Researcher: The target is a type II toxin-antitoxin system RelE/ParE family toxin from Nonomuraea: MKVPVHFAPGVKDALRLAPLTLRASIVDALLDLADDPTPPDAVPYAEIPGAYELVTPTFRALYTYGPDDIDHVSIWVLHINT

The starting nanobody, numbered sequentially along its chain, is: QVQLQESGGGLVQAGGSLRLSCTTSGRTSGLRSISWFRQAPGEEREFVGAIDRIEIITDYADSVKGRFTISRDNAKNTFYLQMNSLKTEDTAVYYCAASRRVGVRRPEEAAYWGQGTQVTVSS

Predicted starting complex, target first:
Amino acid sequence: MKVPVHFAPGVKDALRLAPLTLRASIVDALLDLADDPTPPDAVPYAEIPGAYELVTPTFRALYTYGPDDIDHVSIWVLHINT
Amino acid sequence: QVQLQESGGGLVQAGGSLRLSCTTSGRTSGLRSISWFRQAPGEEREFVGAIDRIEIITDYADSVKGRFTISRDNAKNTFYLQMNSLKTEDTAVYYCAASRRVGVRRPEEAAYWGQGTQVTVSS
């Protein structure tokens, strides 16, 4: 089952400004989430129900995973902090 | 297995345009990027450009930046290389390649290759 990855306004544009090496590592990590949306290194984000924070040595990603509409689930990347 | 098939090559005058297609088939779910490479006679394969599955990284070689654009058909397993303002030095066999990684610039990083399509730019 494929899990679609969506981005909150401005997140894609901010990613495209990152240096290529960092951008590639972030894209790889987001694609890992599409394959496994709740990996061990993603921690529930207490302030937002259904949200998780993926923490890596070079960035943090705040995202939600859950129902987008009837019969569909998706990932929404809300913010990426480098 | 993944199969890649290029099409759209041919003869074109300098200053002209050409669009190449790369159709992917097979077990494509693990692929993360598509790259274009080219090879002129007697040369090593040269990186042209790449795009990732979520379209955040669109990377181009300096020699083609501003003239070439990679795009994807959202509903299909087809990728395009739009080549504008062609020069005679763009003459080469063009290959599409697929990888399980993003940020691919070197041929050895690709997992799957097409057979190539010839592009000839005449003056």

Modeller: All structures and outcomes here are computed predictions, with no experimental confirmation.

Researcher: The first round is R106Y, in the binder's CDR3, where Arg106 has no steady contact with the target. Does binding rise?

Modeller: No, predicted binding stays about flat. Tyrosine finds no lasting contact either, which probably explains why. Arg106 stays.

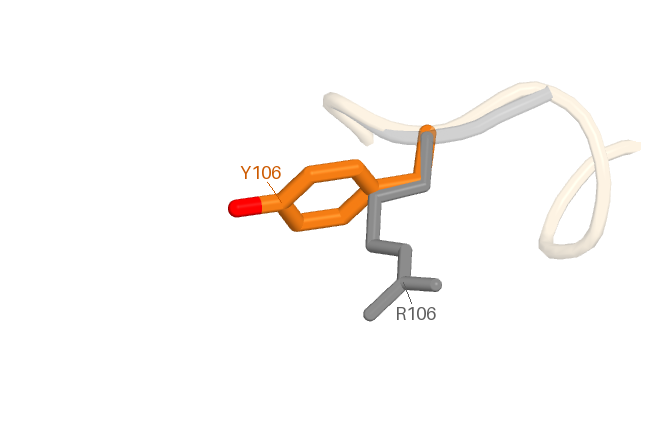
R106Y is shown with the old side chain gray and the new one orange; target residues, otherwise blue, are too distant to appear. Only one of the repeated predictions is pictured each time, with dashes for its possible hydrogen bonds; the discussion ignores those that don't recur across predictions.

Researcher: In CDR2, Ile56 rests against the target's Phe7, Lys12, Leu15, Arg23 and Val27. How does binding shift, if at all, with I56E?

Modeller: It shifts sharply downward in the prediction, leaving no reliable binding pose. Despite the basic residues nearby, this pocket probably needs a nonpolar occupant, and burying a carboxylate would be costly. Ile56 stays.

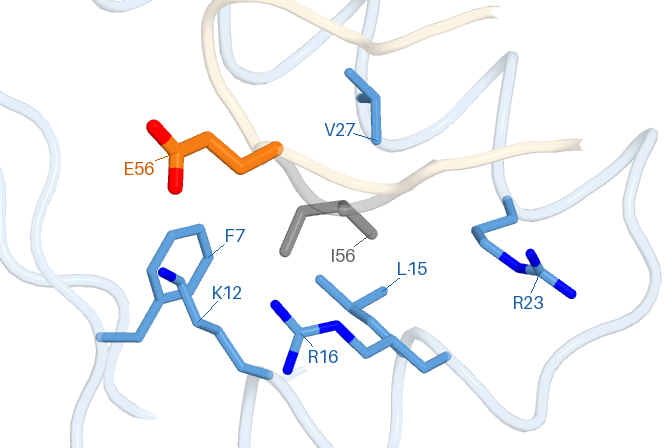
I56E is shown with target Phe7, Lys12, Leu15, Arg16, Arg23 and Val27.

Researcher: Arg101 in CDR3 makes no consistent target contact. Does R101K give better affinity than the best design so far?

Modeller: No, predicted affinity is about equal. Lysine keeps the charge and also lacks a steady partner. The binder's Ile57 picks up a contact with target Leu20, to no evident benefit, so Arg101 remains.

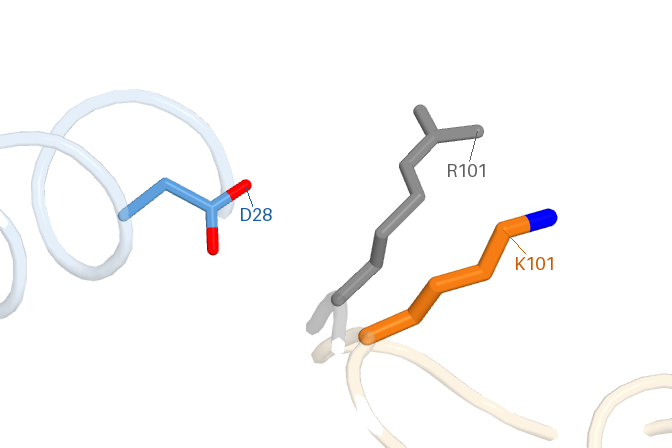
R101K is shown with target Asp28.

Researcher: I'm thinking about E55D in CDR2, where Glu55 makes a backbone hydrogen bond to target Arg16. Worth it?

Modeller: Not for binding; little difference is expected. Aspartate keeps that bond and adds a salt bridge to Arg16. The new pairing may only repay the cost of shedding water from both charges. Glu55 stays.

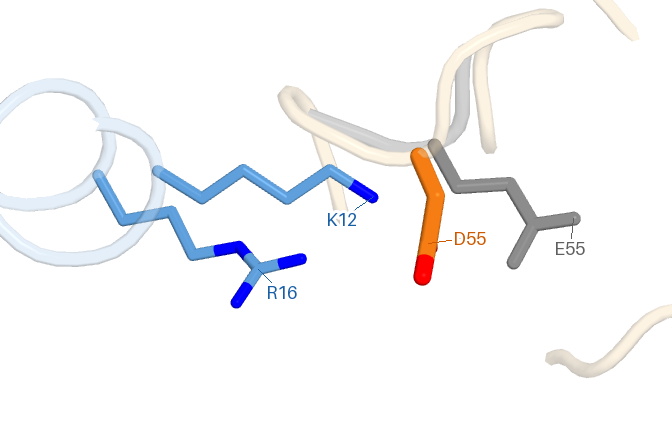
E55D is shown with target Lys12 and Arg16.

Researcher: Back to the binder's Ile56, in its pocket by target Phe7, Leu15 and Val27. Does binding rise after I56W?

Modeller: No, modelled binding stays roughly level. Tryptophan touches the target's Lys12, Leu15, Arg23 and Val27, and trades Phe7 for Ile26. Elsewhere, binder Ile57 gains target Leu20, while binder Glu55 loses its hydrogen bond to target Arg16. The pocket seems to accept more hydrophobic bulk without rewarding it, and Ile56 stays.

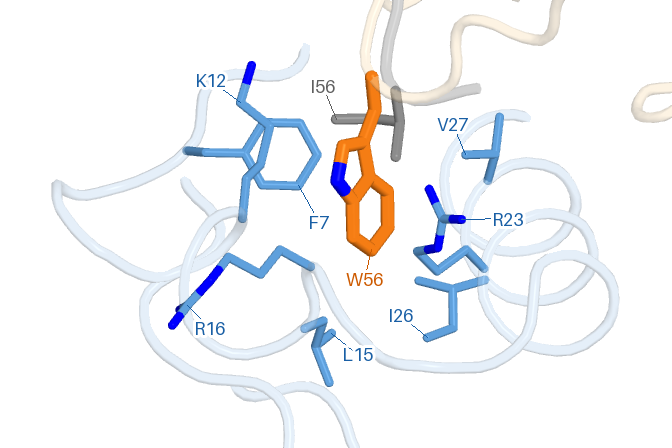
I56W is shown with target Phe7, Lys12, Leu15, Arg16, Arg23, Ile26 and Val27.

Researcher: Val102 in CDR3 lies against target Ala24 and Asp28. Which way, if any, does V102W move binding?

Modeller: Far downward, by prediction, and the nanobody can no longer be placed with confidence. The indole ring is probably too large for the space against that target helix. Val102 stays.

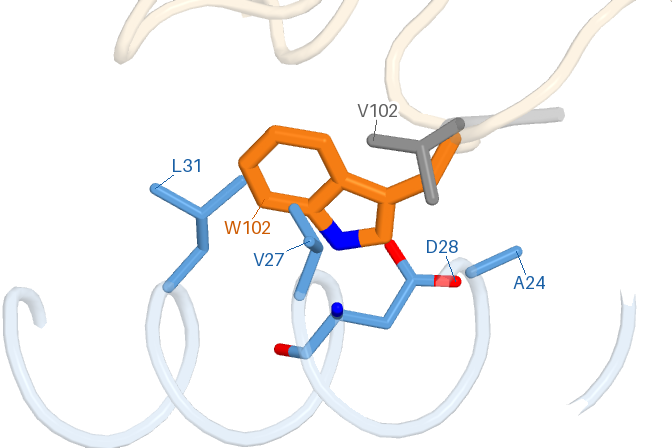
V102W is shown with target Ala24, Val27, Asp28 and Leu31.

Researcher: Does V102P, replacing that same valine beside target Ala24 and Asp28, give better affinity?

Modeller: No, predicted affinity is much poorer, with no dependable pose. Proline is close to valine in size, but it restricts the backbone and lacks an amide hydrogen, so it may distort CDR3. Valine is retained.

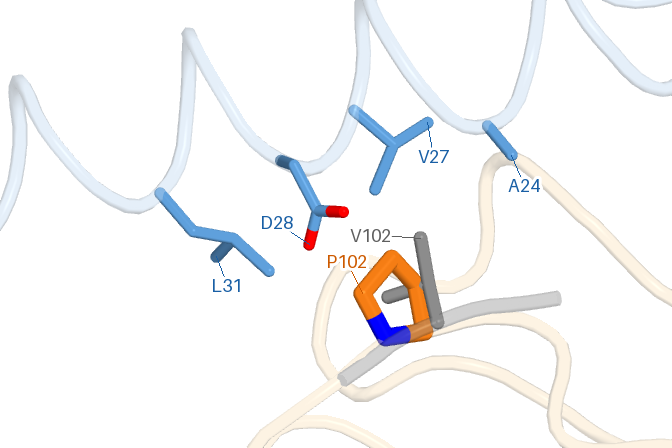
V102P is shown with target Ala24, Val27, Asp28 and Leu31.

Researcher: Asp59 in CDR2 only grazes target Leu20. Is D59Y worth making?

Modeller: Probably not; binding is predicted to fall steeply, and no convincing complex forms. So faint a contact doesn't explain a loss this large. Asp59 stays.

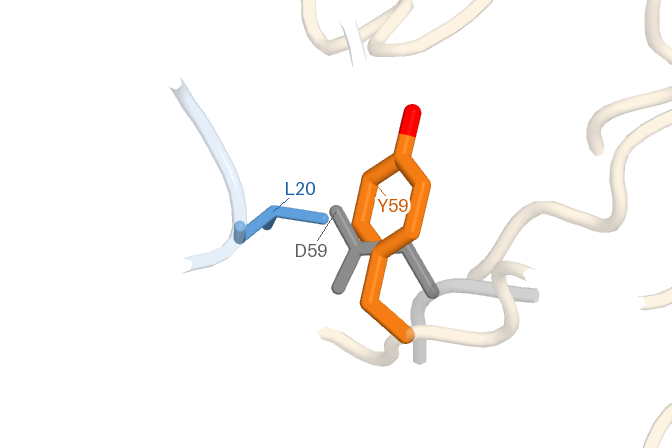
D59Y is shown with target Leu20.

Researcher: Ile57 in CDR2 sits on the target's Arg23, Ala24 and Val27. Tell me whether binding rises after I57Q.

Modeller: No, computed binding drops a long way, and the pose becomes uncertain. A polar amide is probably a poor cover for the nonpolar patch formed by target Ala24 and Val27. Ile57 stays.

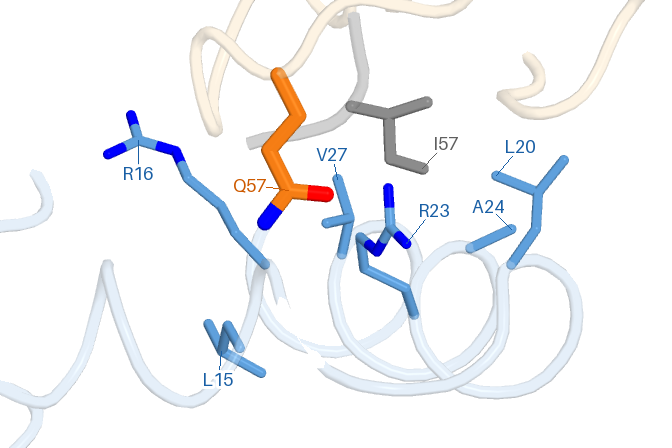
I57Q is shown with target Leu15, Arg16, Leu20, Arg23, Ala24 and Val27.

Researcher: Arg32 in CDR1 forms salt bridges with the target's Asp28, Asp32 and Asp35 and touches its Leu31. How does binding respond to R32K?

Modeller: It shifts upward in the prediction. Lysine gives up target Asp35 but keeps the other salt bridges and the Leu31 contact. It also lies against target Asp28 and hydrogen-bonds to that residue's backbone. The slimmer cation may fit this acidic stretch more closely. R32K joins the best design so far.

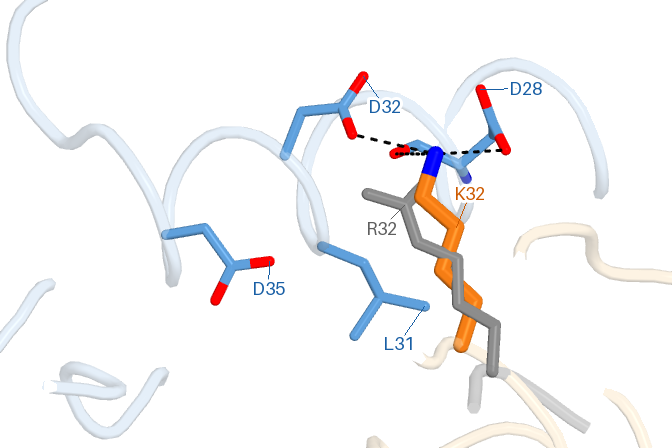
R32K is shown with target Asp28, Leu31, Asp32 and Asp35.

Researcher: Asp52 in CDR2 touches target Val27. Does D52V improve affinity over the R32K design?

Modeller: No, expected affinity is far poorer, with no trustworthy pose. The contact alone doesn't explain this, since valine should suit a nonpolar neighbour. The aspartate may help hold CDR2 in shape, and it stays.

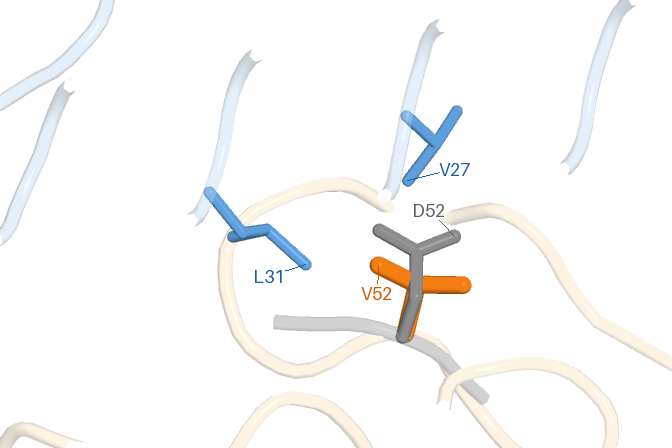
D52V is shown with target Val27 and Leu31.

Researcher: In the best design so far, Ile54 of CDR2 contacts target Phe7, Val27, Leu30 and Leu31. Does binding rise after I54L?

Modeller: Yes, it is predicted to rise. Leucine keeps the target's Leu30 and Leu31 and reaches Val5 on a strand, letting go of Phe7 and Val27. Branching farther from the backbone may suit this hydrophobic space between helix and strand. The best design so far is now R32K/I54L.

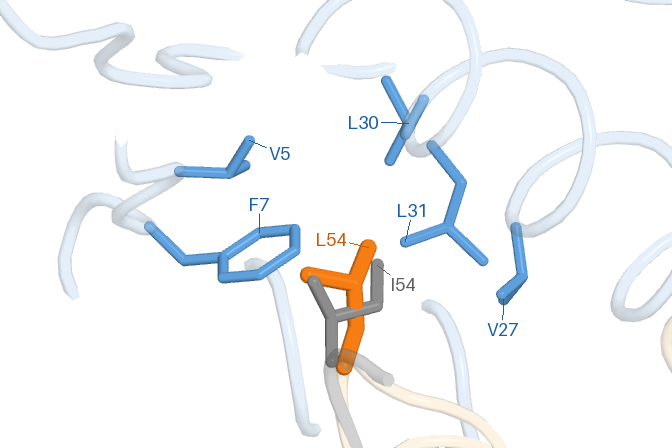
I54L is shown with target Val5, Phe7, Val27, Leu30 and Leu31.

Researcher: The binder's Ile56 now meets target Lys12, Leu15, Arg23 and Val27. Does I56M shift binding at all?

Modeller: Not appreciably, in the prediction. Methionine exchanges target Arg23 for Arg16 and keeps the rest. Binder Leu54 also gains target Val27, and binder Arg101 forms a salt bridge with target Asp28. Another sizeable hydrophobic side chain apparently does the same job, so Ile56 remains.

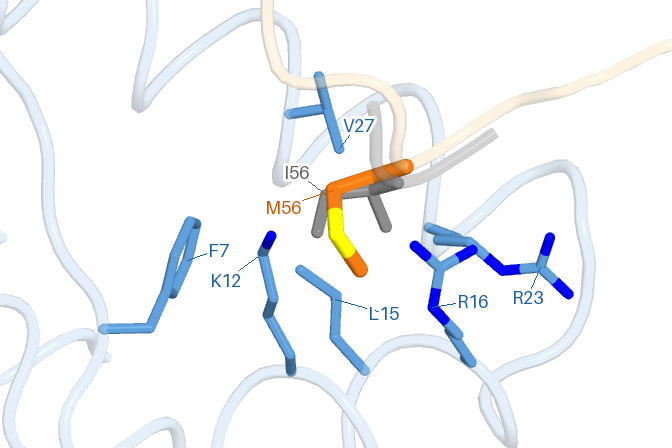
I56M is shown with target Phe7, Lys12, Leu15, Arg16, Arg23 and Val27.

Researcher: What about D52S, at the binder's aspartate beside target Val27? Worth it?

Modeller: Probably not; a large fall in binding is predicted, and the nanobody finds no clear placement. Neither valine nor the small, polar serine substitutes here, which suggests that the carboxylate itself matters, though the target contacts don't show why. Asp52 stays.

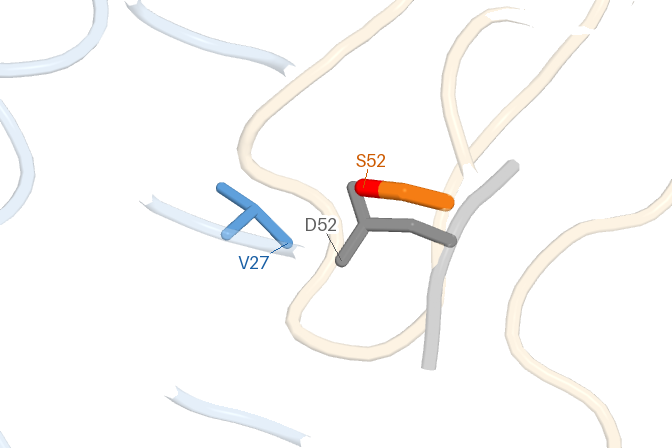
D52S is shown with target Val27.

Researcher: The binder's Val102 now touches only target Ala24. Does V102K give better affinity than the best design so far?

Modeller: No, modelled affinity is much poorer, and the complex is uncertain, even though target Asp28 is nearby as a possible charge partner. Taken with tryptophan and proline, this suggests a need for a compact, nonpolar residue that preserves the loop's shape. Val102 stays.

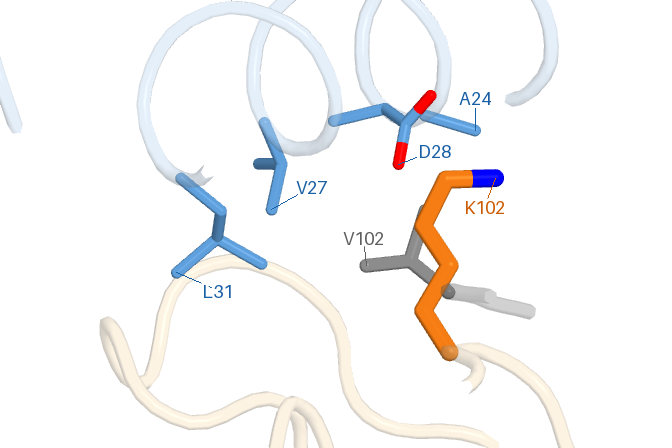
V102K is shown with target Ala24, Val27, Asp28 and Leu31.

Researcher: I56S replaces the binder's isoleucine among target Lys12, Leu15, Arg23 and Val27. Does binding go up?

Modeller: No, predicted binding falls heavily, with no settled pose. Serine probably leaves the pocket underfilled and, like glutamate, lacks the nonpolar surface that isoleucine, methionine and tryptophan offer. Ile56 is kept.

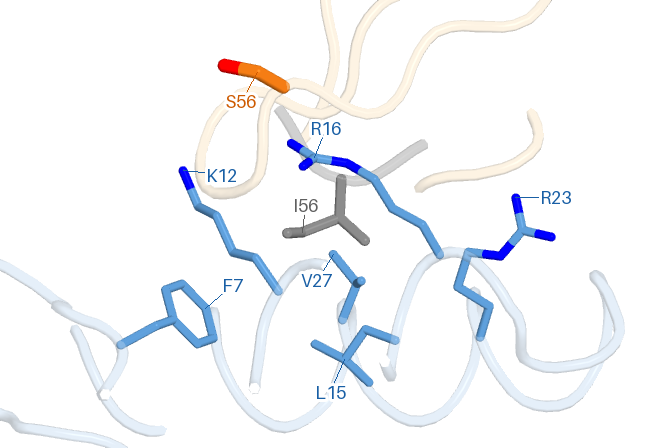
I56S is shown with target Phe7, Lys12, Leu15, Arg16, Arg23 and Val27.

Researcher: Arg53 in CDR2 now lies against target Lys2, with their positive charges close together. How does binding shift, if at all, with R53F?

Modeller: Computed binding shifts upward. Phenylalanine rests against both Lys2 and Leu31 of the target, probably relieving charge repulsion while covering a hydrophobic side chain. The best design so far becomes R32K/R53F/I54L.

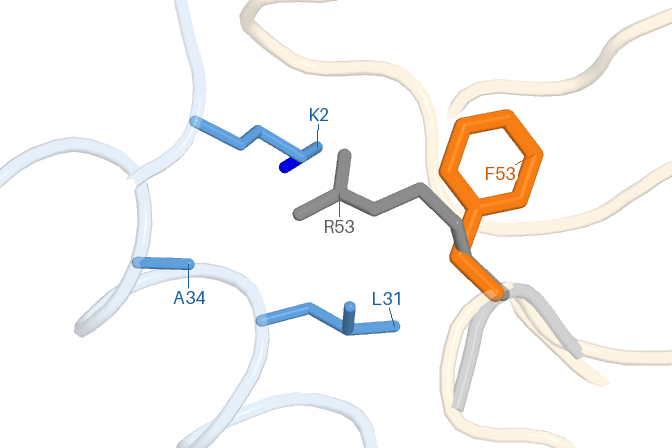
R53F is shown with target Lys2, Leu31 and Ala34.

Researcher: The binder's Leu54 touches the target's Val5, Leu30 and Leu31 and makes a backbone hydrogen bond to its Lys12. Does L54V give better affinity?

Modeller: No, predicted affinity is poorer. Valine keeps the hydrogen bond and the contacts with target Val5 and Leu31, but trades Leu30 for Phe7. It is shorter than leucine and, like isoleucine, branches next to the backbone, so it probably fills this space less well. Leu54 stays.

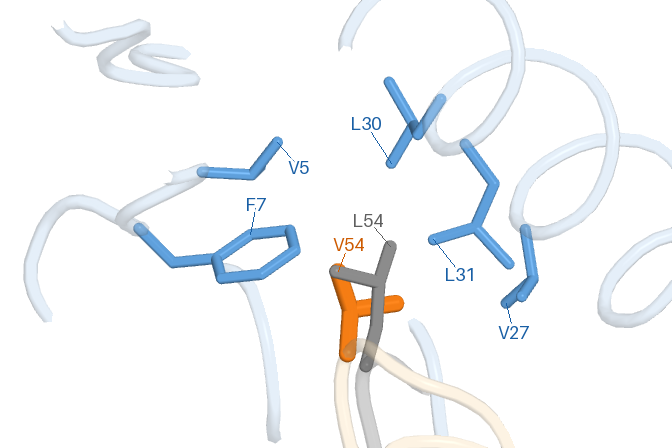
L54V is shown with target Val5, Phe7, Val27, Leu30 and Leu31.

Researcher: Which design ranks highest overall?

Modeller: R32K/R53F/I54L, which has a confidently modelled interface and is predicted to bind far better than the start. Its sequence is: QVQLQESGGGLVQAGGSLRLSCTTSGRTSGLKSISWFRQAPGEEREFVGAIDFLEIITDYADSVKGRFTISRDNAKNTFYLQMNSLKTEDTAVYYCAASRRVGVRRPEEAAYWGQGTQVTVSS

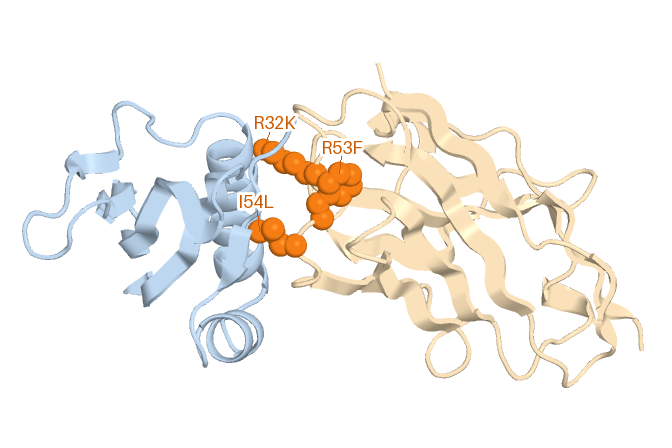
The whole final complex is shown with the target pale blue, the binder pale orange and the side chains from R32K/R53F/I54L as orange spheres.

Researcher: What does this target want from a binder?

Modeller: The predictions favor a hydrophobic CDR2 laid against the target's helices. That means phenylalanine at binder position 53, beside target Lys2 and Leu31, and leucine at 54, reaching target Val5, Leu30 and Leu31. Position 56 needs a sizeable nonpolar side chain near target Leu15 and Val27, with isoleucine, methionine and tryptophan about equal, while isoleucine at 57 covers target Leu20, Arg23, Ala24 and Val27.

Around that core, they favor lysine at binder position 32, paired with target Asp28 and Asp32, and a compact valine at 102 against target Ala24. Backbone hydrogen bonds link the binder's Gly30, Leu31, Leu54 and Glu55 to the target's Asp35, Lys2, Lys12 and Arg16, respectively. The changes at binder positions 55, 101 and 106 make little difference.

They argue against small polar or acidic residues at 56, a polar amide at 57, a shorter side chain at 54, and bulk, charge or proline at 102. They also favor keeping the binder's Asp52 and Asp59, whose modest target contacts give little warning of how poorly their replacements fare.